User: The target is an ESAT-6-like protein from Paenibacillus.

Target sequence: MPTPQEIRRQAANVNSAAEDVRREQSKNDSSAGQSSTWWKGEAGDTYRKEYAEISQEITKLLNRLRDLQSQLSRLAAGVQRADEERARARAAEEAAQRALAAAAKKK

Starting minibinder: MSDETLEELERVLAKIDAINQFEELMEYIKEHGLSDEEAAKAIKAVRRKLRARGGPLPPEDFEEFVEDVVEEIEEEEKS

Computed backbone of the complex, before any changes:
Amino acid sequence: MPTPQEIRRQAANVNSAAEDVRREQSKNDSSAGQSSTWWKGEAGDTYRKEYAEISQEITKLLNRLRDLQSQLSRLAAGVQRADEERARARAAEEAAQRALAAAAKKK
Amino acid sequence: MSDETLEELERVLAKIDAINQFEELMEYIKEHGLSDEEAAKAIKAVRRKLRARGGPLPPEDFEEFVEDVVEEIEEEEKS
Repeated sequence: MPTPQEIRRQAANVNSAAEDVRREQSKNDSSAGQSSTWWKGEAGDTYRKEYAEISQEITKLLNRLRDLQSQLSRLAAGVQRADEERARARAAEEAAQRALAAAAKKK
Repeated sequence: MSDETLEELERVLAKIDAINQFEELMEYIKEHGLSDEEAAKAIKAVRRKLRARGGPLPPEDFEEFVEDVVEEIEEEEKS
């Protein structure tokens, strides 16, 4: 079972990877846009059209990664709350046991 | 990490690698002086291949594929 910290680290890794992809996409978008200055005609138009389709697919996948990152963050918070609830239950049980033992000795 | 999260990240990385190969095709066309018609045909053929795979070709296979596509186009123009 992963700890909250392990889950948050995975969410951070996903975020870091997504930022790297966005940076690369921005570089490639710029290159494709600049191609219009030297690459005219049917081939250039075709390249920019096909490139734009691939770039739109990347944007859709990045949106899905953001959704997955959000899910990981909510999971980590839920696991942490469950751990805190179990810790409180254990402390309450231990306190009850100590009280029972103390009462038995006073008799 | 969940299996779904890992699969999605792999898809994103594959897509960015495929777009980098598409940019390599642009450089190939610049270096080899393809005609406008030849270049348009090559771009469409490569795009079809990358779309069918859902990701990049291995680098050595990509160079061979582009060369094969250009060779096929040149043969069509002779006939």

All structures and binding effects here are computed estimates that await experimental confirmation.

Binder Ile43 rests against target Trp39, Ala43, Thr46 and Tyr47, and binder Lys44 against Thr46. Would I43L/K44R give a stronger or weaker predicted binder?

Reply: Neither; it is comparable, so the starting design remains the baseline. Binder Leu43 keeps only target Thr46 and Tyr47, and binder Arg44 finds no steady partner. New contacts elsewhere, including binder Ala39 with target Trp39, may compensate.

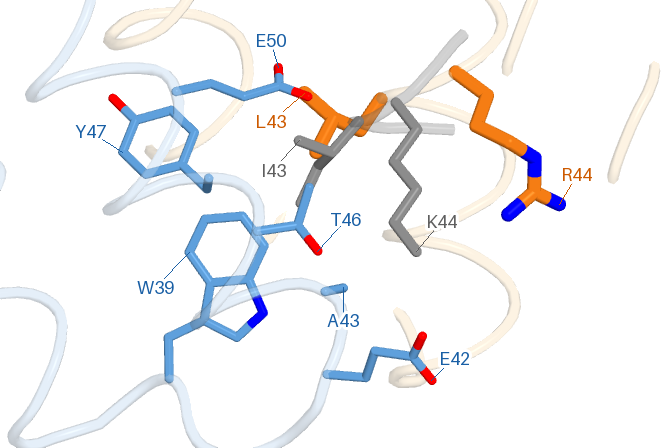
I43L/K44R near target Trp39, Thr46 and Tyr47, with old side chains gray, new ones orange and target residues blue. In every panel, a dashed line is a polar contact in that particular model; only those that persist from model to model count as bonds in the text.

User: Binder Phe22 lies against target Tyr47, Glu50, Tyr51 and Ile54, while binder Asp36 hydrogen-bonds to the target backbone at Glu42 and Ala43. Is predicted binding increased, decreased or unchanged by F22D/D36H?

Reply: Decreased sharply, with no reliable bound structure. Putting a charge against an aromatic patch is probably costly, and histidine may not reproduce the backbone bonds.

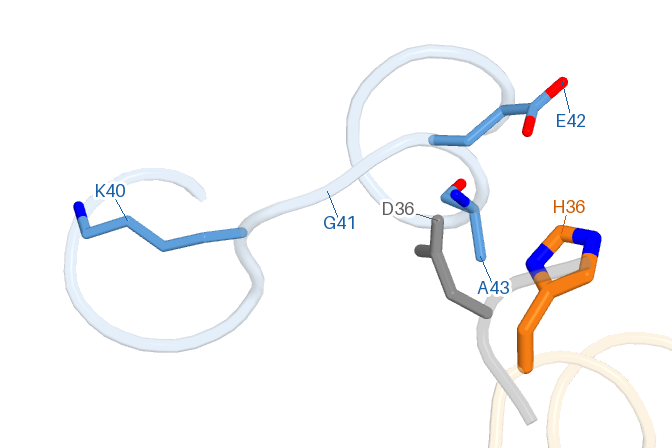
D36H beside target Gly41, Glu42 and Ala43.

User: E23Q/D36R changes that same aspartate and binder Glu23, which grazes target Asn28, Ser31 and Tyr47. Is this mutant expected to bind better or worse?

Reply: Far worse, and it cannot be placed with confidence. Aspartate can accept hydrogen bonds from backbone amides, whereas arginine's side chain is a bulky donor, which may explain the loss.

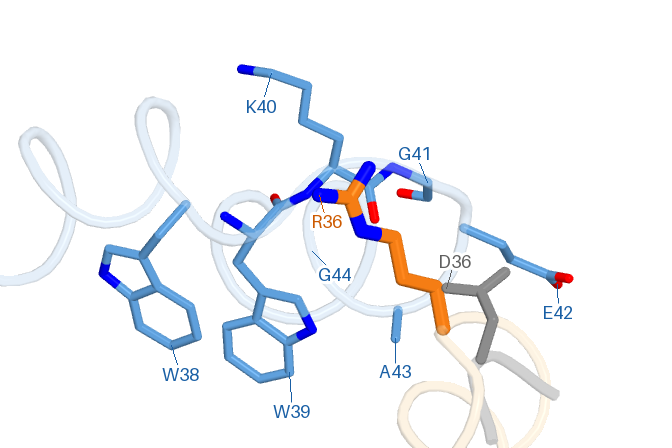
D36R overlaid on the baseline pose, near target Lys40, Gly41, Glu42 and Ala43.

User: Binder Leu13 just brushes target Val21, and binder Arg51 forms salt bridges with target Glu50 and Glu53. Would L13I/R51H make modelled binding stronger or weaker?

Reply: Neither, so the baseline stays. Binder Ile13 still brushes Val21, while His51 loses the bridges and only skims target Glu57. Binder Arg47 picks up target Glu53, perhaps covering the loss.

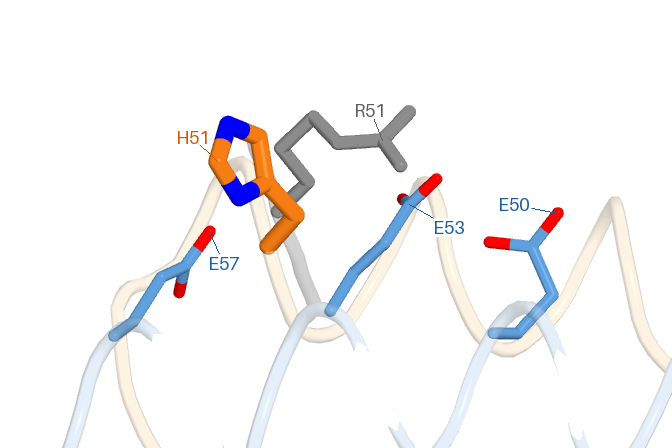
R51H with target Glu50, Glu53 and Glu57.

User: Binder Ile19 contacts target Tyr51, Ile54 and Ile58; binder Glu23 makes only glancing contact, and Val46 nothing steady. How would you classify the predicted effect of I19V/E23G/V46I?

Reply: Unchanged, and the mutations are not kept. Binder Val19 still reaches target Ile54 and Ile58, suggesting a smaller side chain suffices. Binder Gly23 remains marginal and Ile46 has no steady target partner.

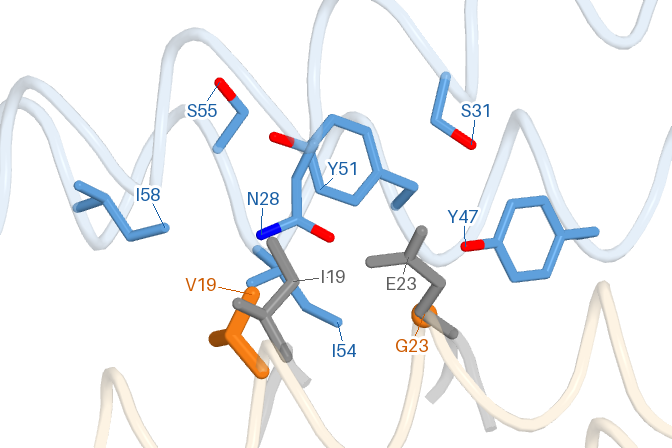
I19V/E23G among target Asn28, Tyr51, Ile54 and Ile58.

User: Binder Val12 sits against target Val21 and Leu61. Would you expect better or worse binding after V12K/L13M/I19W, which also revisits binder Leu13 and Ile19?

Reply: Much worse, with no dependable pose predicted. Lysine may bury a charge among hydrophobic residues, and tryptophan may be too large for position 19, but their effects cannot be separated.

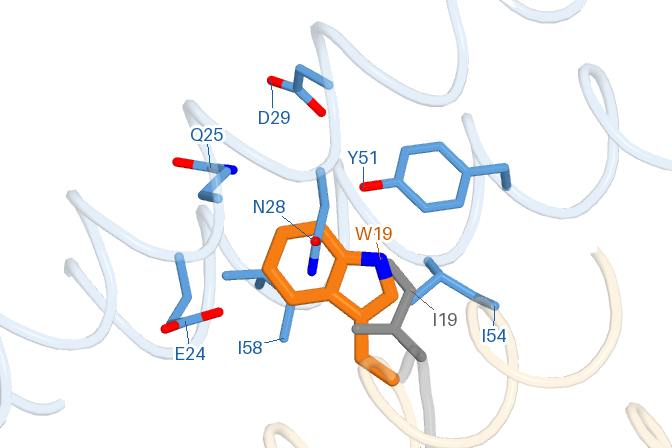
I19W among target Asn28, Tyr51, Ile54 and Ile58.

User: Binder Ile16 touches target Val21 and Glu24, and binder Ala39 scarcely reaches target Ala43. With I16V/A39R, is the predicted binder stronger or weaker?

Reply: Far weaker, and no convincing complex emerges. Trimming isoleucine is a modest change, so the likelier cause is arginine crowding a space that suits alanine.

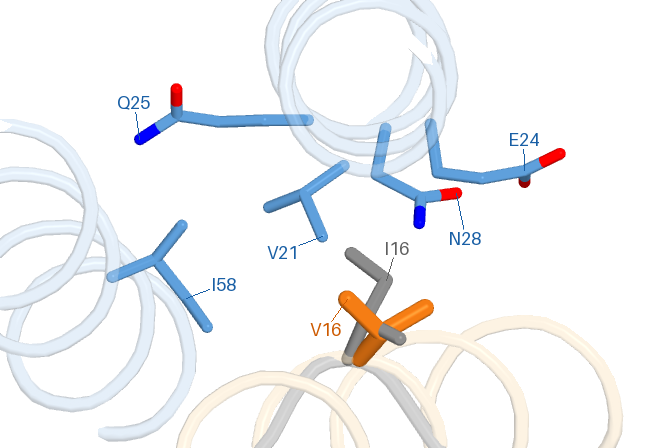
I16V near target Val21 and Glu24.

User: I16E/F22S replaces that isoleucine and the binder ring lying against target Tyr47 and Tyr51. Is computed binding increased, decreased or unchanged?

Reply: Decreased. Binder Glu16 loses target Val21 and sits beside the like-charged Glu24, while binder Ser22 retains only a faint contact with target Tyr47. Repulsion and lost packing probably both contribute.

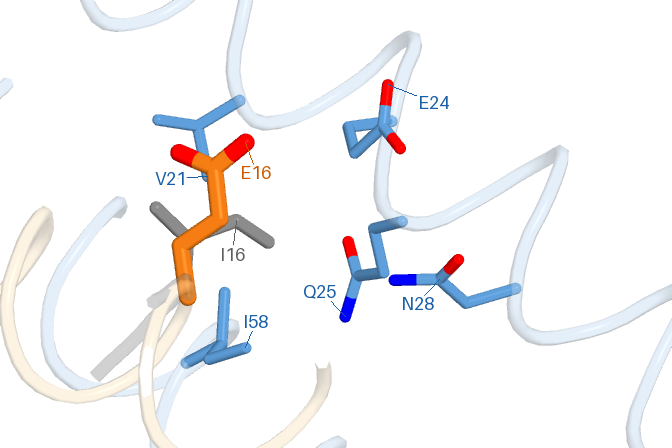
I16E near target Val21, Glu24 and Gln25.

User: Binder Arg47 leans on target Ile54 and forms salt bridges with Glu50 and Glu57. Is binding predicted to be better or worse after I16W/F22M/R47M, which also replaces binder Ile16 and Phe22?

Reply: Far worse, apparently, without a trustworthy pose. The methionines supply neither an aromatic ring nor a positive charge, and tryptophan adds bulk; any of these could be responsible.

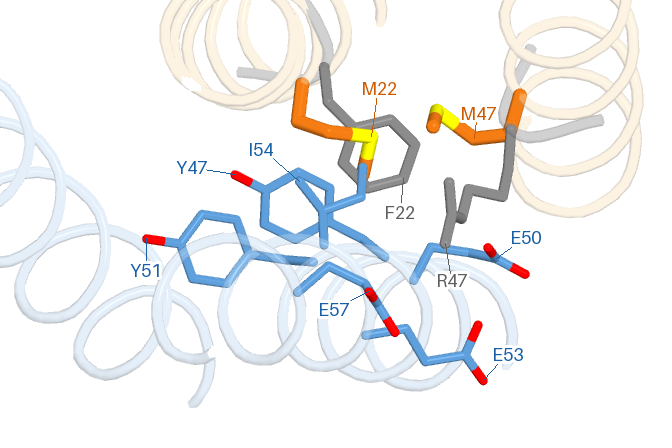
F22M/R47M facing target Tyr47, Glu50, Tyr51 and Glu57.

User: Binder Thr5 lightly touches target Val14, Leu68 and Leu72. Binder Lys15 forms a salt bridge with target Glu57 and lies along Ile58 and Leu61. Would T5S/K15L give a stronger or weaker predicted binder?

Reply: Stronger, and this mutant becomes the baseline. Binder Leu15 packs against target Glu57 and Ile58, binder Ser5 stays peripheral, and binder Arg47 switches a bridge from target Glu57 to Glu53. Leucine plausibly suits this largely hydrophobic stretch, though neither mutation is tested alone.

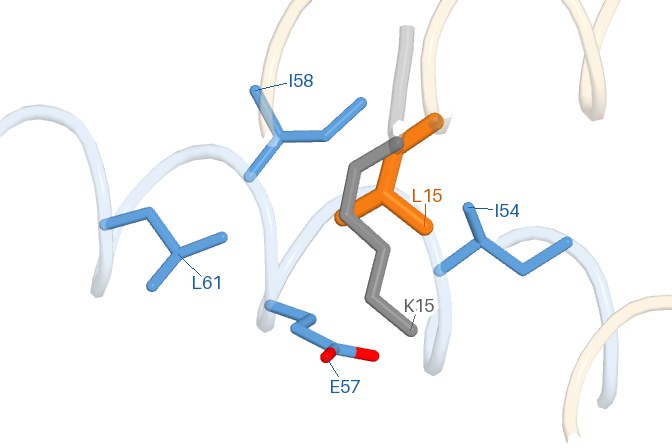
K15L beside target Glu57, Ile58 and Leu61.

User: In this baseline, binder Leu9 contacts target Ala17 and Leu65, binder Phe22 meets target Tyr47, Glu50 and Tyr51, and binder Met26 meets target Trp38 and Trp39. Classify the predicted effect of L9T/F22V/M26W on binding.

Reply: Greatly decreased, leaving the binder's placement uncertain. Threonine and valine probably give up hydrophobic packing, while tryptophan may not fit where flexible methionine does.

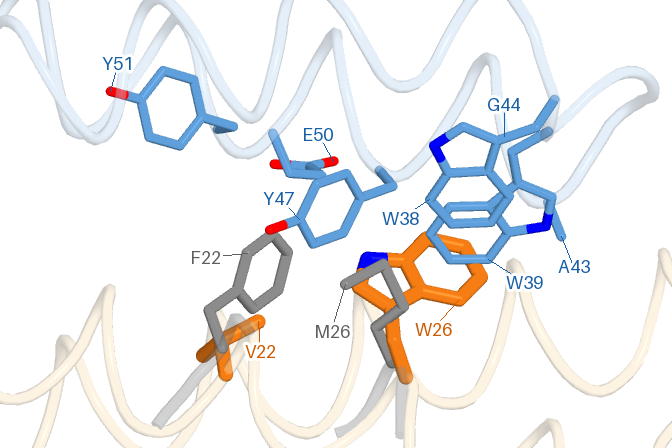
M26W/F22V overlaid on the baseline pose, near target Trp38, Trp39, Tyr47 and Tyr51.

User: Binder Leu6 has no steady target contact, and binder Asp36 still bonds to the target backbone. Is L6Y/D36R expected to bind better or worse?

Reply: Far worse, with no settled pose. D36R has now fared badly with different companions, which strengthens the suspicion that arginine is unsuitable here.

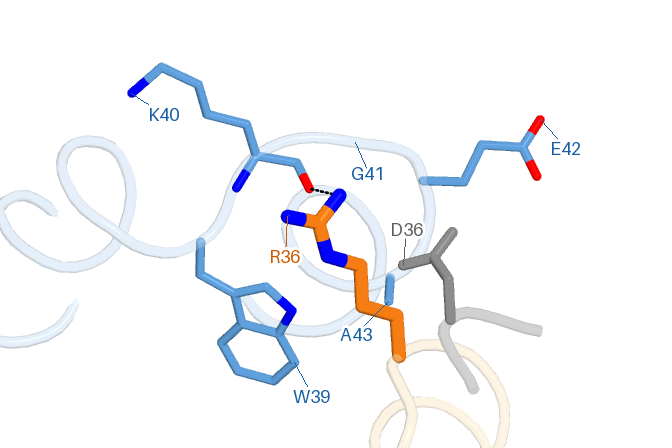
D36R beside target Gly41, Glu42 and Ala43.

User: F22Q/A39R alters binder Phe22, on the target's tyrosines, and binder Ala39, near target Ala43. Would you predict a stronger or weaker binder?

Reply: Much weaker, and there is no reliable complex to inspect. Loss of the ring and crowding by arginine are both plausible, in line with earlier mutants at these positions.

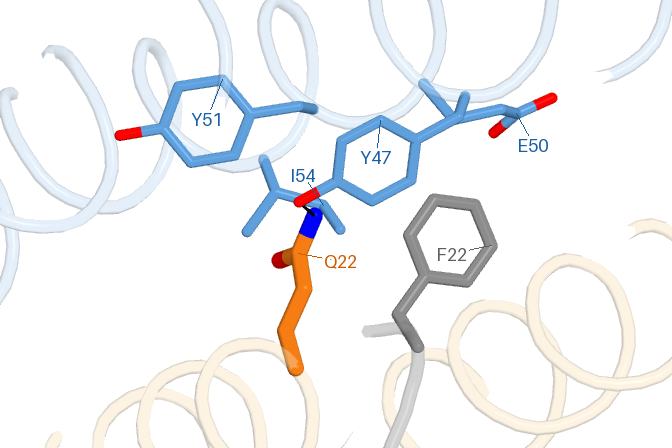
F22Q facing target Tyr47, Glu50, Tyr51 and Ile54.

User: Binder Glu4 pairs with target Arg64 and touches Leu68, while binder Arg47 pairs with target Glu50 and Glu53. Does E4P/R47L leave predicted binding increased, decreased or unchanged?

Reply: Decreased steeply, with no well-defined pose. Neither replacement can form salt bridges, and proline might disturb the helix. Together with the mutant containing R47M, this suggests the target's acidic patch needs a positive partner.

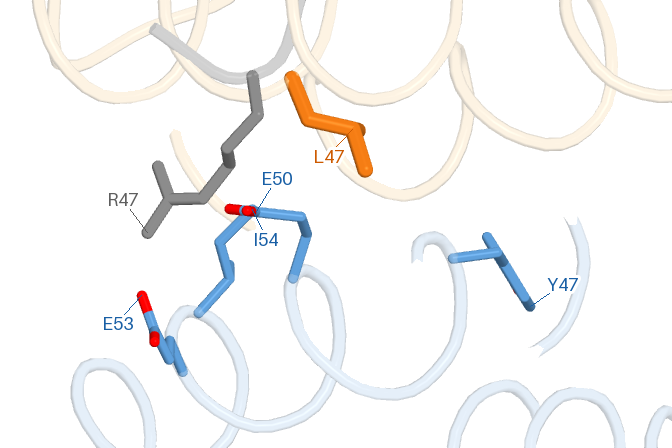
R47L near target Glu50, Glu53 and Ile54.

User: Binder Ser2 has no steady partner, binder Ile16 now contacts target Val21, Glu24, Gln25 and Ile58, and binder Asp36 holds the backbone of target Glu42 and Ala43. Is modelled binding better or worse after S2V/I16L/D36N?

Reply: Neither; it should be similar, and the baseline stands. Binder Val2 reaches target Gln10 and Leu72, while binder Leu16 keeps only target Glu24. Binder Asn36 retains the bond to target Ala43, which may be why it is tolerated.

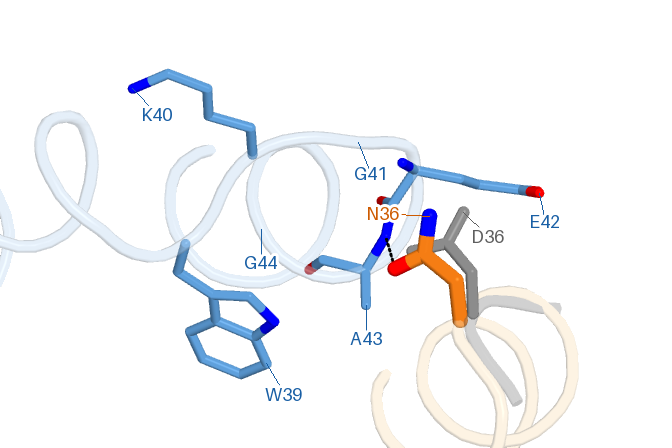
D36N beside target Gly41, Glu42 and Ala43.

User: M26V/A39V changes binder Met26, against target Trp38 and Trp39, and binder Ala39, just within reach of target Ala43. Is the computed result stronger or weaker?

Reply: Far weaker, with no credible bound arrangement. Valine may be too short to reach the tryptophans from position 26 yet too wide at 39, and it favors helices less than either original residue.

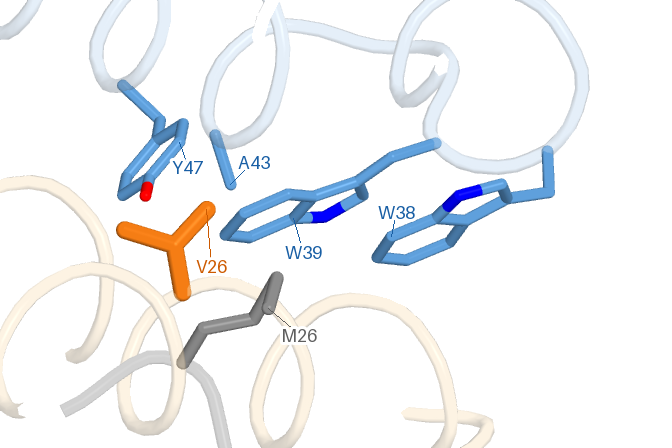
M26V overlaid on the baseline pose, near target Trp38, Trp39 and Tyr47.

User: Binder Ala40 touches target Glu42, and binder Leu50 makes no lasting target contact. How would you classify the predicted effect of A40K/L50F on binding?

Reply: Increased, making this the baseline. Binder Lys40 forms a salt bridge with target Glu42 and lies against Ala43 and Thr46, while binder Phe50 reaches target Ile54. Either gain, or both, may outweigh binder Asp36 losing its backbone bond to target Glu42 and some packing.

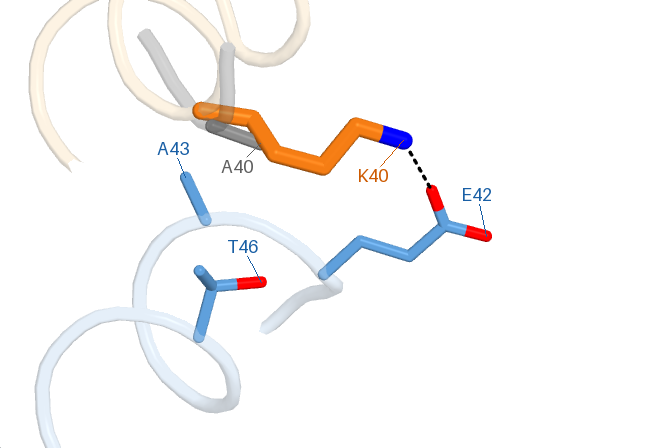
A40K with target Glu42, Ala43 and Thr46.

User: Binder Ile16 contacts target Val21, Glu24 and Gln25; binder Ile19 contacts target Asn28, Tyr51, Ile54 and Ile58; and binder Ile29 contacts target Trp39. Would you expect better or worse binding after I16K/I19A/I29L?

Reply: Better, by prediction, so these mutations are carried forward. Binder Lys16 lies against target Val21 and Glu24, binder Ala19 only grazes the old partners, and binder Leu29 keeps target Trp39. Lysine may complement Glu24, although no salt bridge appears. Alanine may let the helices settle closer, since binder Val12 gains target Ile58 and binder Phe22 gains target Ile54. No single mutation can be credited.

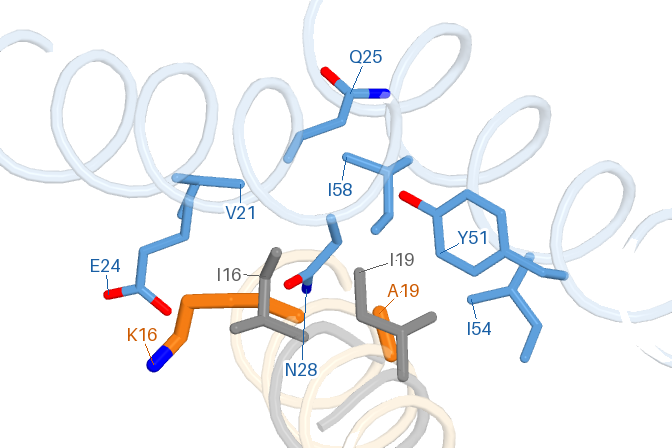
I16K/I19A among target Val21, Glu24, Tyr51 and Ile58.

User: Which design is best overall?

Reply: The one carrying T5S/K15L/I16K/I19A/I29L/A40K/L50F. It is predicted to bind far better than the start, with a confidently modelled interface.

Final sequence: MSDESLEELERVLALKDAANQFEELMEYLKEHGLSDEEAKKAIKAVRRKFRARGGPLPPEDFEEFVEDVVEEIEEEEKS

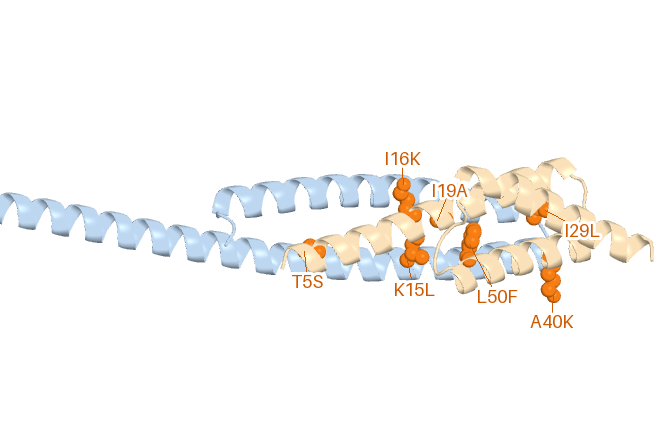
The whole final complex, with the target pale blue, the binder pale orange and side chains that differ from the start as orange spheres.

User: What does this target want from a binder?

Reply: The predictions favor a hydrophobic face on the binder's first helix. Leu9, Val12 and Leu15 cover the target stretch containing Ile58, Leu61 and Leu65. An aromatic ring at binder position 22 meets target Tyr47 and Tyr51, and binder Met26 and Leu29 meet the target's tryptophans. A small side chain suits binder position 19, and lysine fits at 16, near target Glu24.

On the second helix, they favor positive charges facing the target's glutamates: binder Lys40 for Glu42, and binder Arg47 for Glu50 and Glu53, with binder Arg51 more dispensable. Binder position 43 suits an aliphatic residue, and 36 a short hydrogen-bond acceptor, aspartate or asparagine, for the target backbone.

Because the mutations come in groups, these preferences are inferences. On the binder, the predictions argue against losing Phe22, Met26 or Arg47, adding bulk at 19, 36 or 39, and placing a charge at 12 or an acid at 16.